The target is a MarR family winged helix-turn-helix transcriptional regulator from Pseudomonadota.

Target sequence: MASRKLSAIYDAALAPAGLTLAQYALMRAVKSNQPVSLTDLGRELELERSTVGRNVKVLERLGALALTRGSEDQREAVVMLTESGTTMLEAALPLWQGCQATIRNQLGTGLDETIQALMNVV

The starting design is a 94-residue helical minibinder: SPREEEFLEIFEEIFEIIDDLKDFVDDEEDKQILRVLREEVRDWRKAVKDGDSGKIDSEQLKELVINLLAFAPGDPELAQKILNILRRVLAFLQ

Here is the predicted structure of the unmutated complex.
């Protein structure tokens, strides 16, 4: 197997949507958990809160996420997708799903032949 | 239903393999791929539990399982587990 990182493949595939892999993963987690605090988002993504905060700020500047301060009972700001962010995520989904052929090319000939044999037993 | 129960069993096997792969993979960006794949399976499990198993795209399920092989280079036991799940998926989706 070549030393190519799989993440580079996904980054290239997502570029037409204007997103890196890390940005796509963060937006998926926000979609699934919104309204979500930076602390909880860090727990979900298994990332440091400071790293999540920086990534959220980038996406906020792109118009993809909004930070909102809660009511007077809310101690930490929460993150939600904007309408633009939802549209970006929807455009990214088929690009994410379309990585299959590229990923299979990384598997090497033996595994690809085995997969083909399994796929042809219908 | 038997069909829904089979989906749920397949998803549990996929969760276990993804969790094993996350411990095996060194690259944090590659682990994020596994987290997104796990989230897709979680969404499918929710659809099955909600009675919406028709929402599951059979091609996407097959492709997800195939993608997991990319994370197990040089580990024939993990690769064989993934191929066994793929075989089960293909038989189930006939």

The site on the target is mostly helical. Nonpolar residues such as Leu6, Leu21, Trp96 and Ile115 lie among charged ones, including Lys5, Arg28, Glu44 and Arg104. All structures and binding outcomes here are computed, not measured. Each variant makes one swap in the best design so far and is compared with it.

Problem: Glu29, in binder helix 2, forms a salt bridge with target Lys5 and a hydrogen bond to Ser7, but sits near the like-charged Asp11. Evaluate E29I: is the predicted binder better, worse or equivalent?

Solution: Far worse. The variant cannot be placed reliably on the target. Isoleucine can make neither polar bond, which probably outweighs any relief from repulsion.

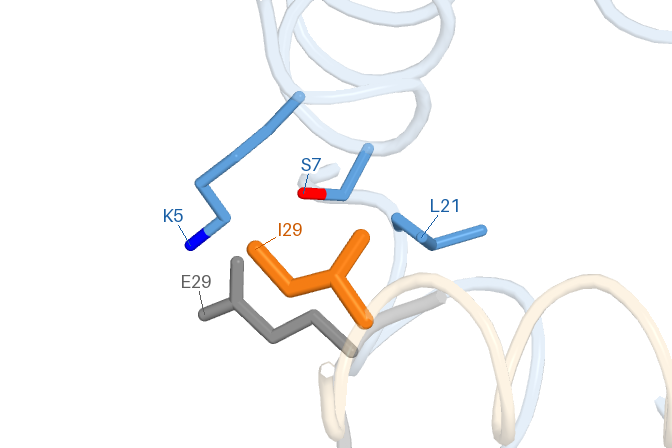
E29I overlaid on the earlier design's pose, with the old side chain gray, the new one orange, and target Lys5, Ser7 and Leu21 blue. Throughout, dashed lines are the polar contacts of just the one model drawn; the discussion ignores those that don't recur across predictions.

Problem: Ile66, in binder helix 3, rests against target Arg104 and Ile115. Say we introduce I66M. Gain, loss or no real change in predicted binding?

Solution: Loss. No dependable bound arrangement emerges. Branched isoleucine may fill this spot more firmly than flexible methionine.

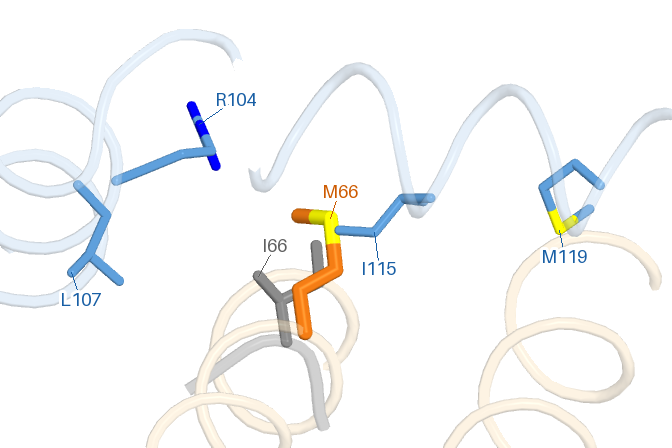
I66M with target Arg104, Leu107, Ile115 and Met119.

Problem: Glu40, in binder helix 2, pairs with target Arg28 and hydrogen-bonds to Trp96. Choose one label for the predicted effect of E40D: beneficial, detrimental or neutral.

Solution: Beneficial, and the swap is carried forward. Asp40 keeps both bonds and also packs against Trp96. Binder Glu29 and Val36 gain packing with target Ser7 and Tyr24 respectively, though binder Asp30 loses a hydrogen bond to Ser7's backbone. The shorter acid may let the helix settle closer.

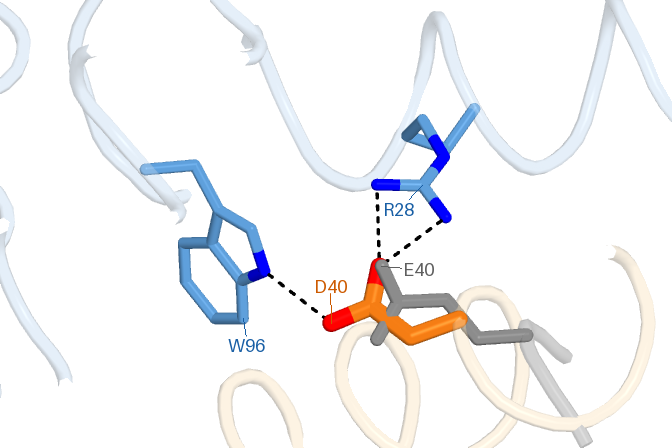
E40D with target Arg28 and Trp96.

Problem: Val36, in binder helix 2, nestles among target Tyr24, Ala25, Arg28 and Trp96. A quick question: does V36A improve predicted binding?

Solution: No, it becomes much worse. The binder's placement is uncertain, but removing two methyl groups plausibly leaves a hollow in the interface.

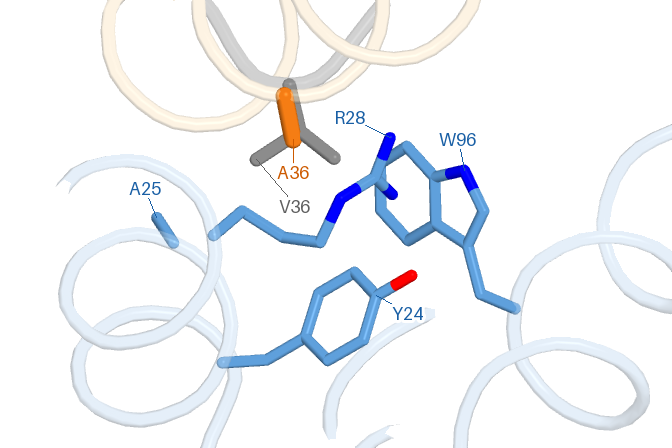
V36A with target Tyr24, Ala25, Arg28 and Trp96.

Problem: Phe71, in binder helix 3, leans on target Leu6. Predicted gain, loss or no change from F71E?

Solution: A large loss. Glu71 only grazes Leu6, and binder Arg35, Glu63 and Asn67 lose packing with target Glu46, Gln100 and Ile103 respectively. A carboxylate seems a poor substitute for an aromatic ring against leucine.

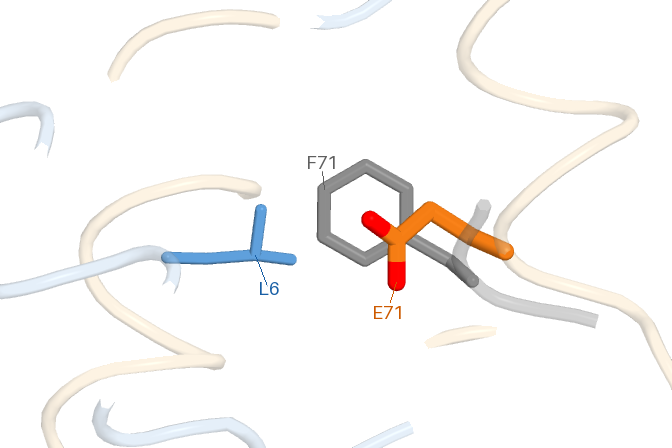
F71E with target Leu6.

Problem: Return to binder Val36 and its pocket of target Tyr24, Ala25, Arg28 and Trp96. Does V36T weaken predicted binding?

Solution: Yes, greatly, and no trustworthy pose results. Threonine has nearly valine's shape, so the likely cost is burying a hydroxyl where a methyl group sat.

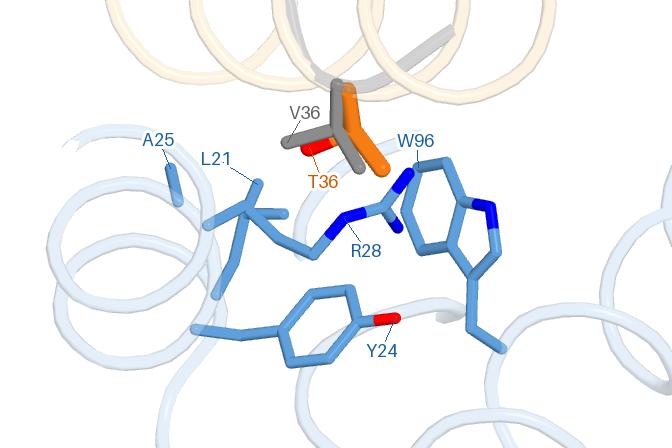
V36T overlaid on the earlier pose, with target Leu21, Tyr24, Ala25, Arg28 and Trp96.

Problem: Glu39, in binder helix 2, touches target Arg28, hydrogen-bonds to Ser32 and lies near the like-charged Glu44. Evaluate E39R: is the predicted binder better, worse or equivalent?

Solution: Worse. Arg39 packs against target Arg28 and Ala29 and forms a salt bridge with Glu44, while binder Ala70 gains contact with target Leu6. These gains do not explain the decline. Losing the Ser32 bond and placing a positive charge beside Arg28 may cost more.

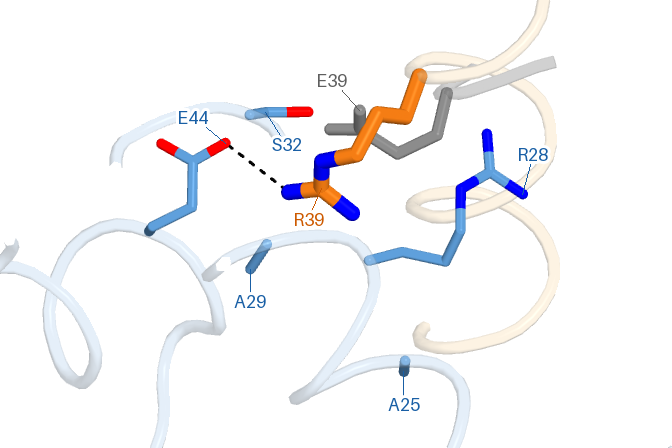
E39R with target Ala25, Arg28, Ala29, Ser32 and Glu44.

Problem: Glu63, in binder helix 3, lies against target Gln100. Say we make E63N. Gain, loss or no real change in predicted binding?

Solution: Gain, so E63N joins E40D in the best design so far. Asn63 packs against target Arg104 instead. Binder Gln60 loses its hydrogen bond to target Gln97, and binder Leu83 its contact with target Thr114. A shorter, neutral side chain may fit better, though the contacts offer no clear explanation.

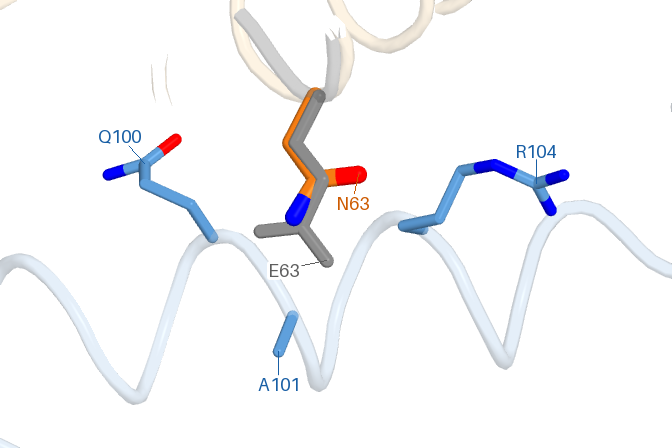
E63N with target Gln100, Ala101 and Arg104.

Problem: Binder Asp40 holds a salt bridge to target Arg28 and a hydrogen bond to Trp96. Choose one label for the predicted effect of D40T: beneficial, detrimental or neutral.

Solution: Strongly detrimental, with no reliable model of the complex. Unlike glutamate and aspartate, threonine cannot form the salt bridge, suggesting that a short side chain helps here only if it keeps the charge.

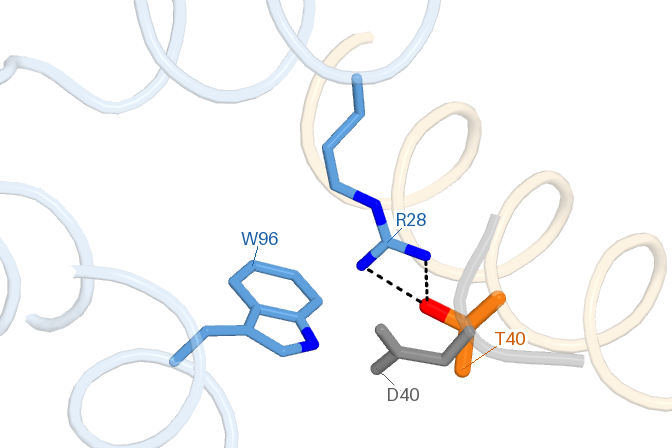
D40T with target Arg28 and Trp96.

Problem: Leu37, in binder helix 2, presses against target Trp96. Is L37K expected to make the binder bind better?

Solution: No, predicted binding is far worse, and the new contacts are uncertain. Lysine probably brings a charge into a sheltered spot that suits a nonpolar side chain.

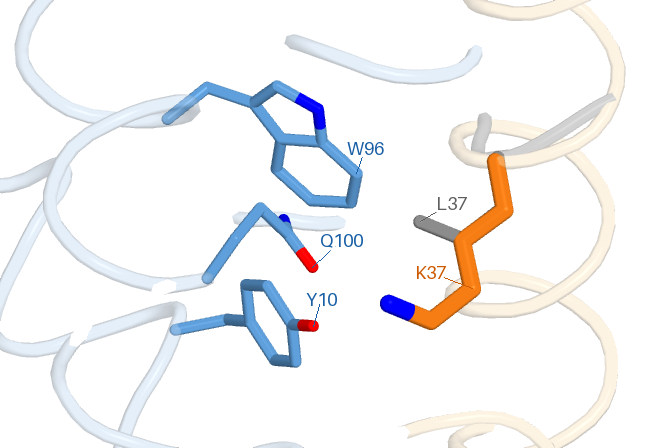
L37K overlaid on the earlier pose, with target Tyr10, Trp96 and Gln100.

Problem: Arg87, in binder helix 4, only brushes target Leu118, Val121 and Val122. Predicted gain, loss or no change from R87L?

Solution: No real change, so Arg87 stays. Leu87 packs against Leu118, but binder Ile66 loses contact with target Leu111. The two effects may offset each other.

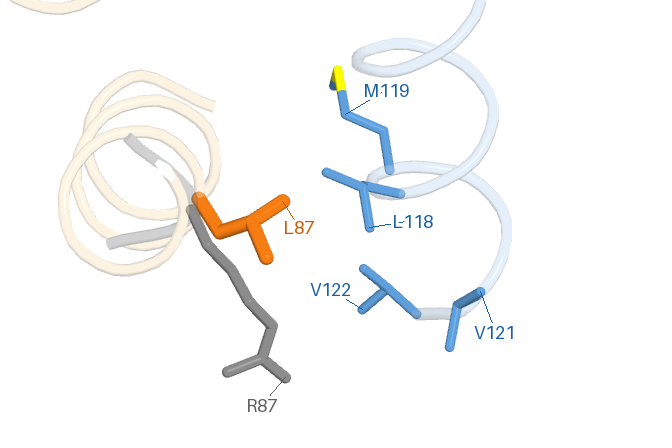
R87L with target Leu118, Met119, Val121 and Val122.

Problem: Binder Val36 still sits among target Tyr24, Ala25, Arg28 and Trp96. Does V36W make for a weaker predicted binder?

Solution: Yes, much weaker, without a convincing bound pose. Tryptophan is probably too bulky. Together with alanine and threonine, it suggests a pocket selective for both size and nonpolar character.

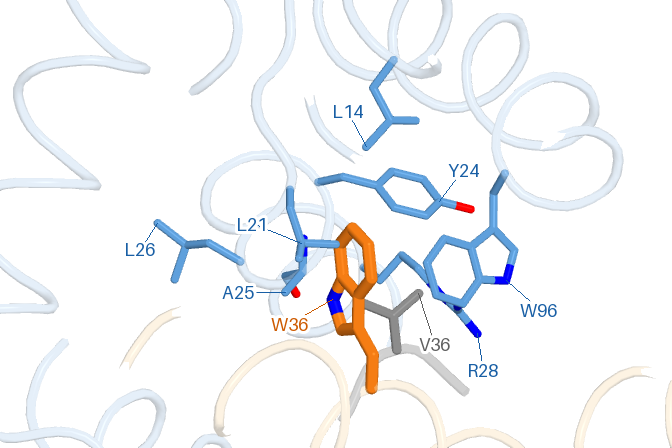
V36W with target residues including Leu21, Tyr24, Ala25, Arg28 and Trp96.

Problem: Ile33, in binder helix 2, tucks against target Leu6, Tyr10 and Leu21. Evaluate I33M: is the predicted binder better, worse or equivalent?

Solution: Far worse. Met33 keeps Leu6 and Tyr10 but trades Leu21 for Ser7, and binder Glu29 now lies near the like-charged target Asp11. Being nonpolar seems insufficient here without isoleucine's branched shape.

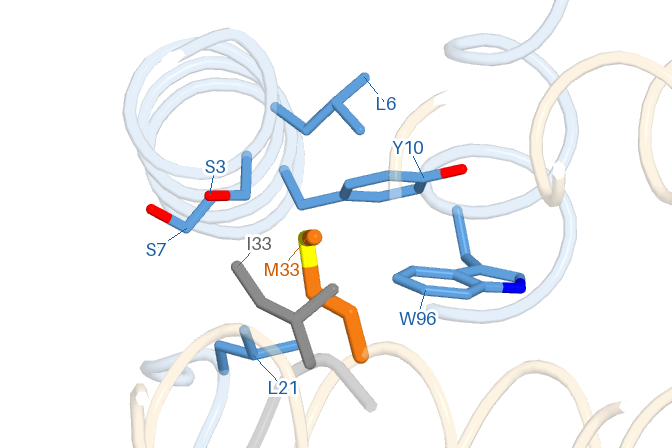
I33M with target Ser3, Leu6, Ser7, Tyr10, Leu21 and Trp96.

Problem: Take binder Ile33 again, against target Leu6, Tyr10 and Leu21. Say we introduce I33D. Gain, loss or no real change in predicted binding?

Solution: A large loss, leaving the binder's position unresolved. Aspartate probably both underfills this nonpolar patch and pays heavily for shedding its surrounding water.

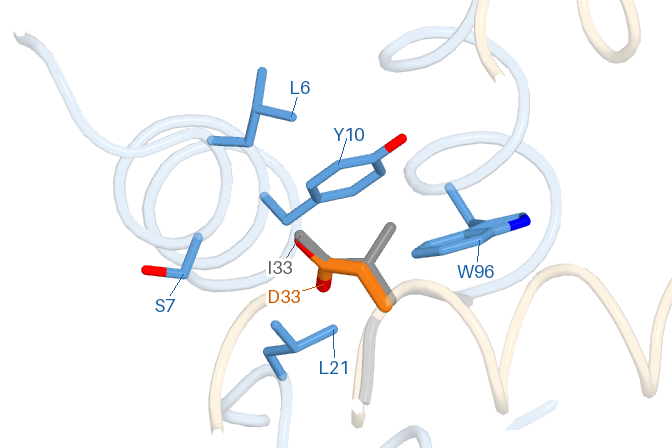
I33D overlaid on the earlier pose, with target Leu6, Ser7, Tyr10, Leu21 and Trp96.

Problem: Ala70, in binder helix 3, makes only glancing contact with target Leu6 and Leu107. Choose one label for the predicted effect of A70D: beneficial, detrimental or neutral.

Solution: Neutral, and the swap is not kept. Asp70 hardly reaches target Leu6 and Ile103, so its charge may stay exposed to water. On the binder, Asn63 replaces Asn67 in hydrogen-bonding to target Arg104, and Arg87 replaces Leu90 against target Met119.

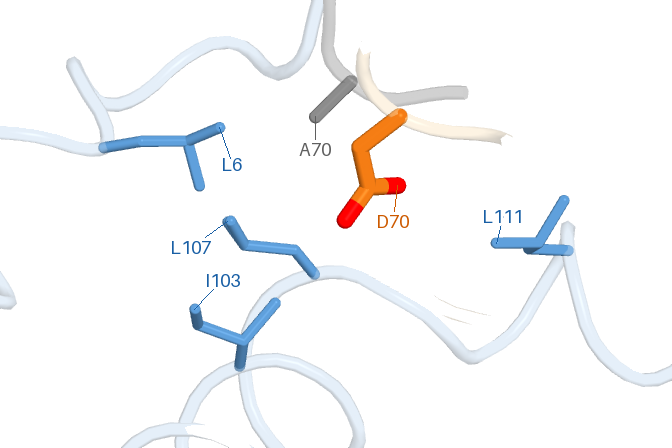
A70D with target Leu6, Ile103, Leu107 and Leu111.

Problem: Leu90, in binder helix 4, contacts target Met119. A quick question: does L90V improve predicted binding?

Solution: No, it stays about the same, and Leu90 remains. Val90 still reaches Met119, as binder Leu86 now does, while binder Ile66 loses target Leu111. This patch seems able to accommodate a smaller nonpolar residue.

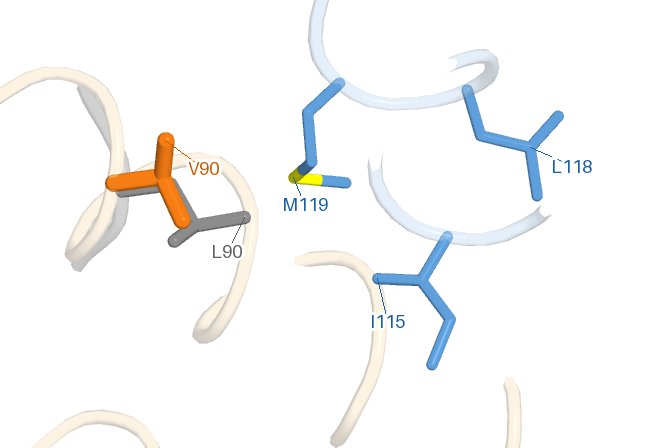
L90V with target Ile115, Leu118 and Met119.

Problem: Binder Leu37 still rests on target Trp96. Predicted gain, loss or no change from L37M?

Solution: Gain, and the swap is kept. Met37 also packs against Trp96, while binder Gln32 loses contact with target Ala22. The contacts alone do not explain the improvement. Methionine may mold to the ring better than leucine, without lysine's charge.

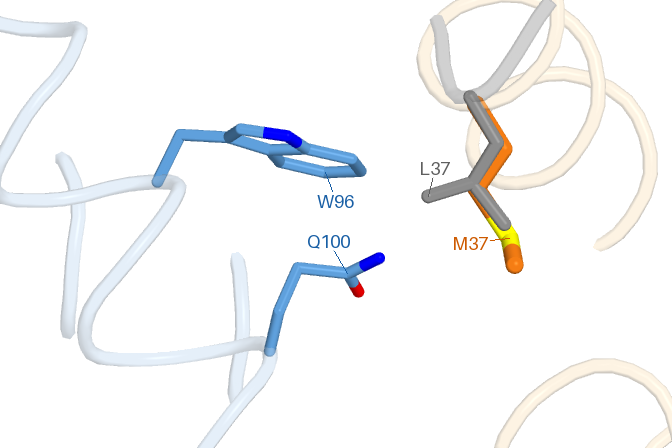
L37M with target Trp96 and Gln100.

The best design overall is L37M/E40D/E63N, predicted to bind far better than the start, with a confidently modelled interface.

Final sequence: SPREEEFLEIFEEIFEIIDDLKDFVDDEEDKQILRVMREDVRDWRKAVKDGDSGKIDSEQLKNLVINLLAFAPGDPELAQKILNILRRVLAFLQ

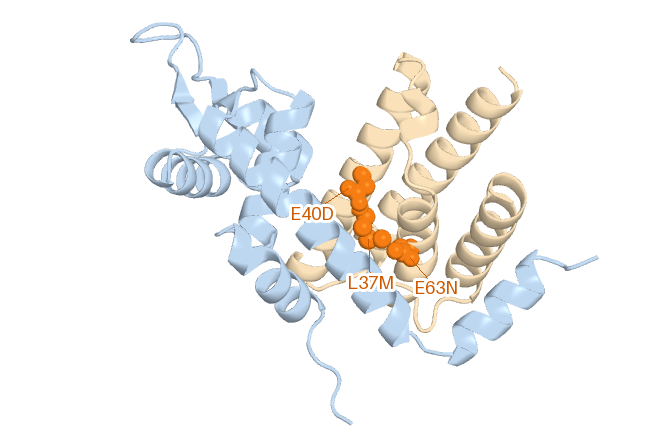
The final complex, with the target pale blue, the binder pale orange and the side chains changed by L37M/E40D/E63N as orange spheres.

The predictions favor a binder whose helix 2 fits the target closely: branched, nonpolar Ile33 against target Leu6, Tyr10 and Leu21, compact Val36 among target Tyr24, Ala25 and Trp96, and flexible, uncharged Met37 on that same tryptophan. Around this core they favor acids, with binder Glu29 meeting target Lys5 and Ser7, binder Glu39 reaching target Ser32, and the short binder Asp40 engaging target Arg28 and Trp96. In binder helix 3, they prefer neutral Asn63, branched Ile66 and aromatic Phe71.

Binder positions 70, 87 and 90 each tolerate the one swap tried. Elsewhere on the binder, the predictions argue against putting charge at 33, 37 or 71, changing the size or polarity of Val36, giving up the acids at 29, 39 or 40, and replacing Ile33 or Ile66 with methionine.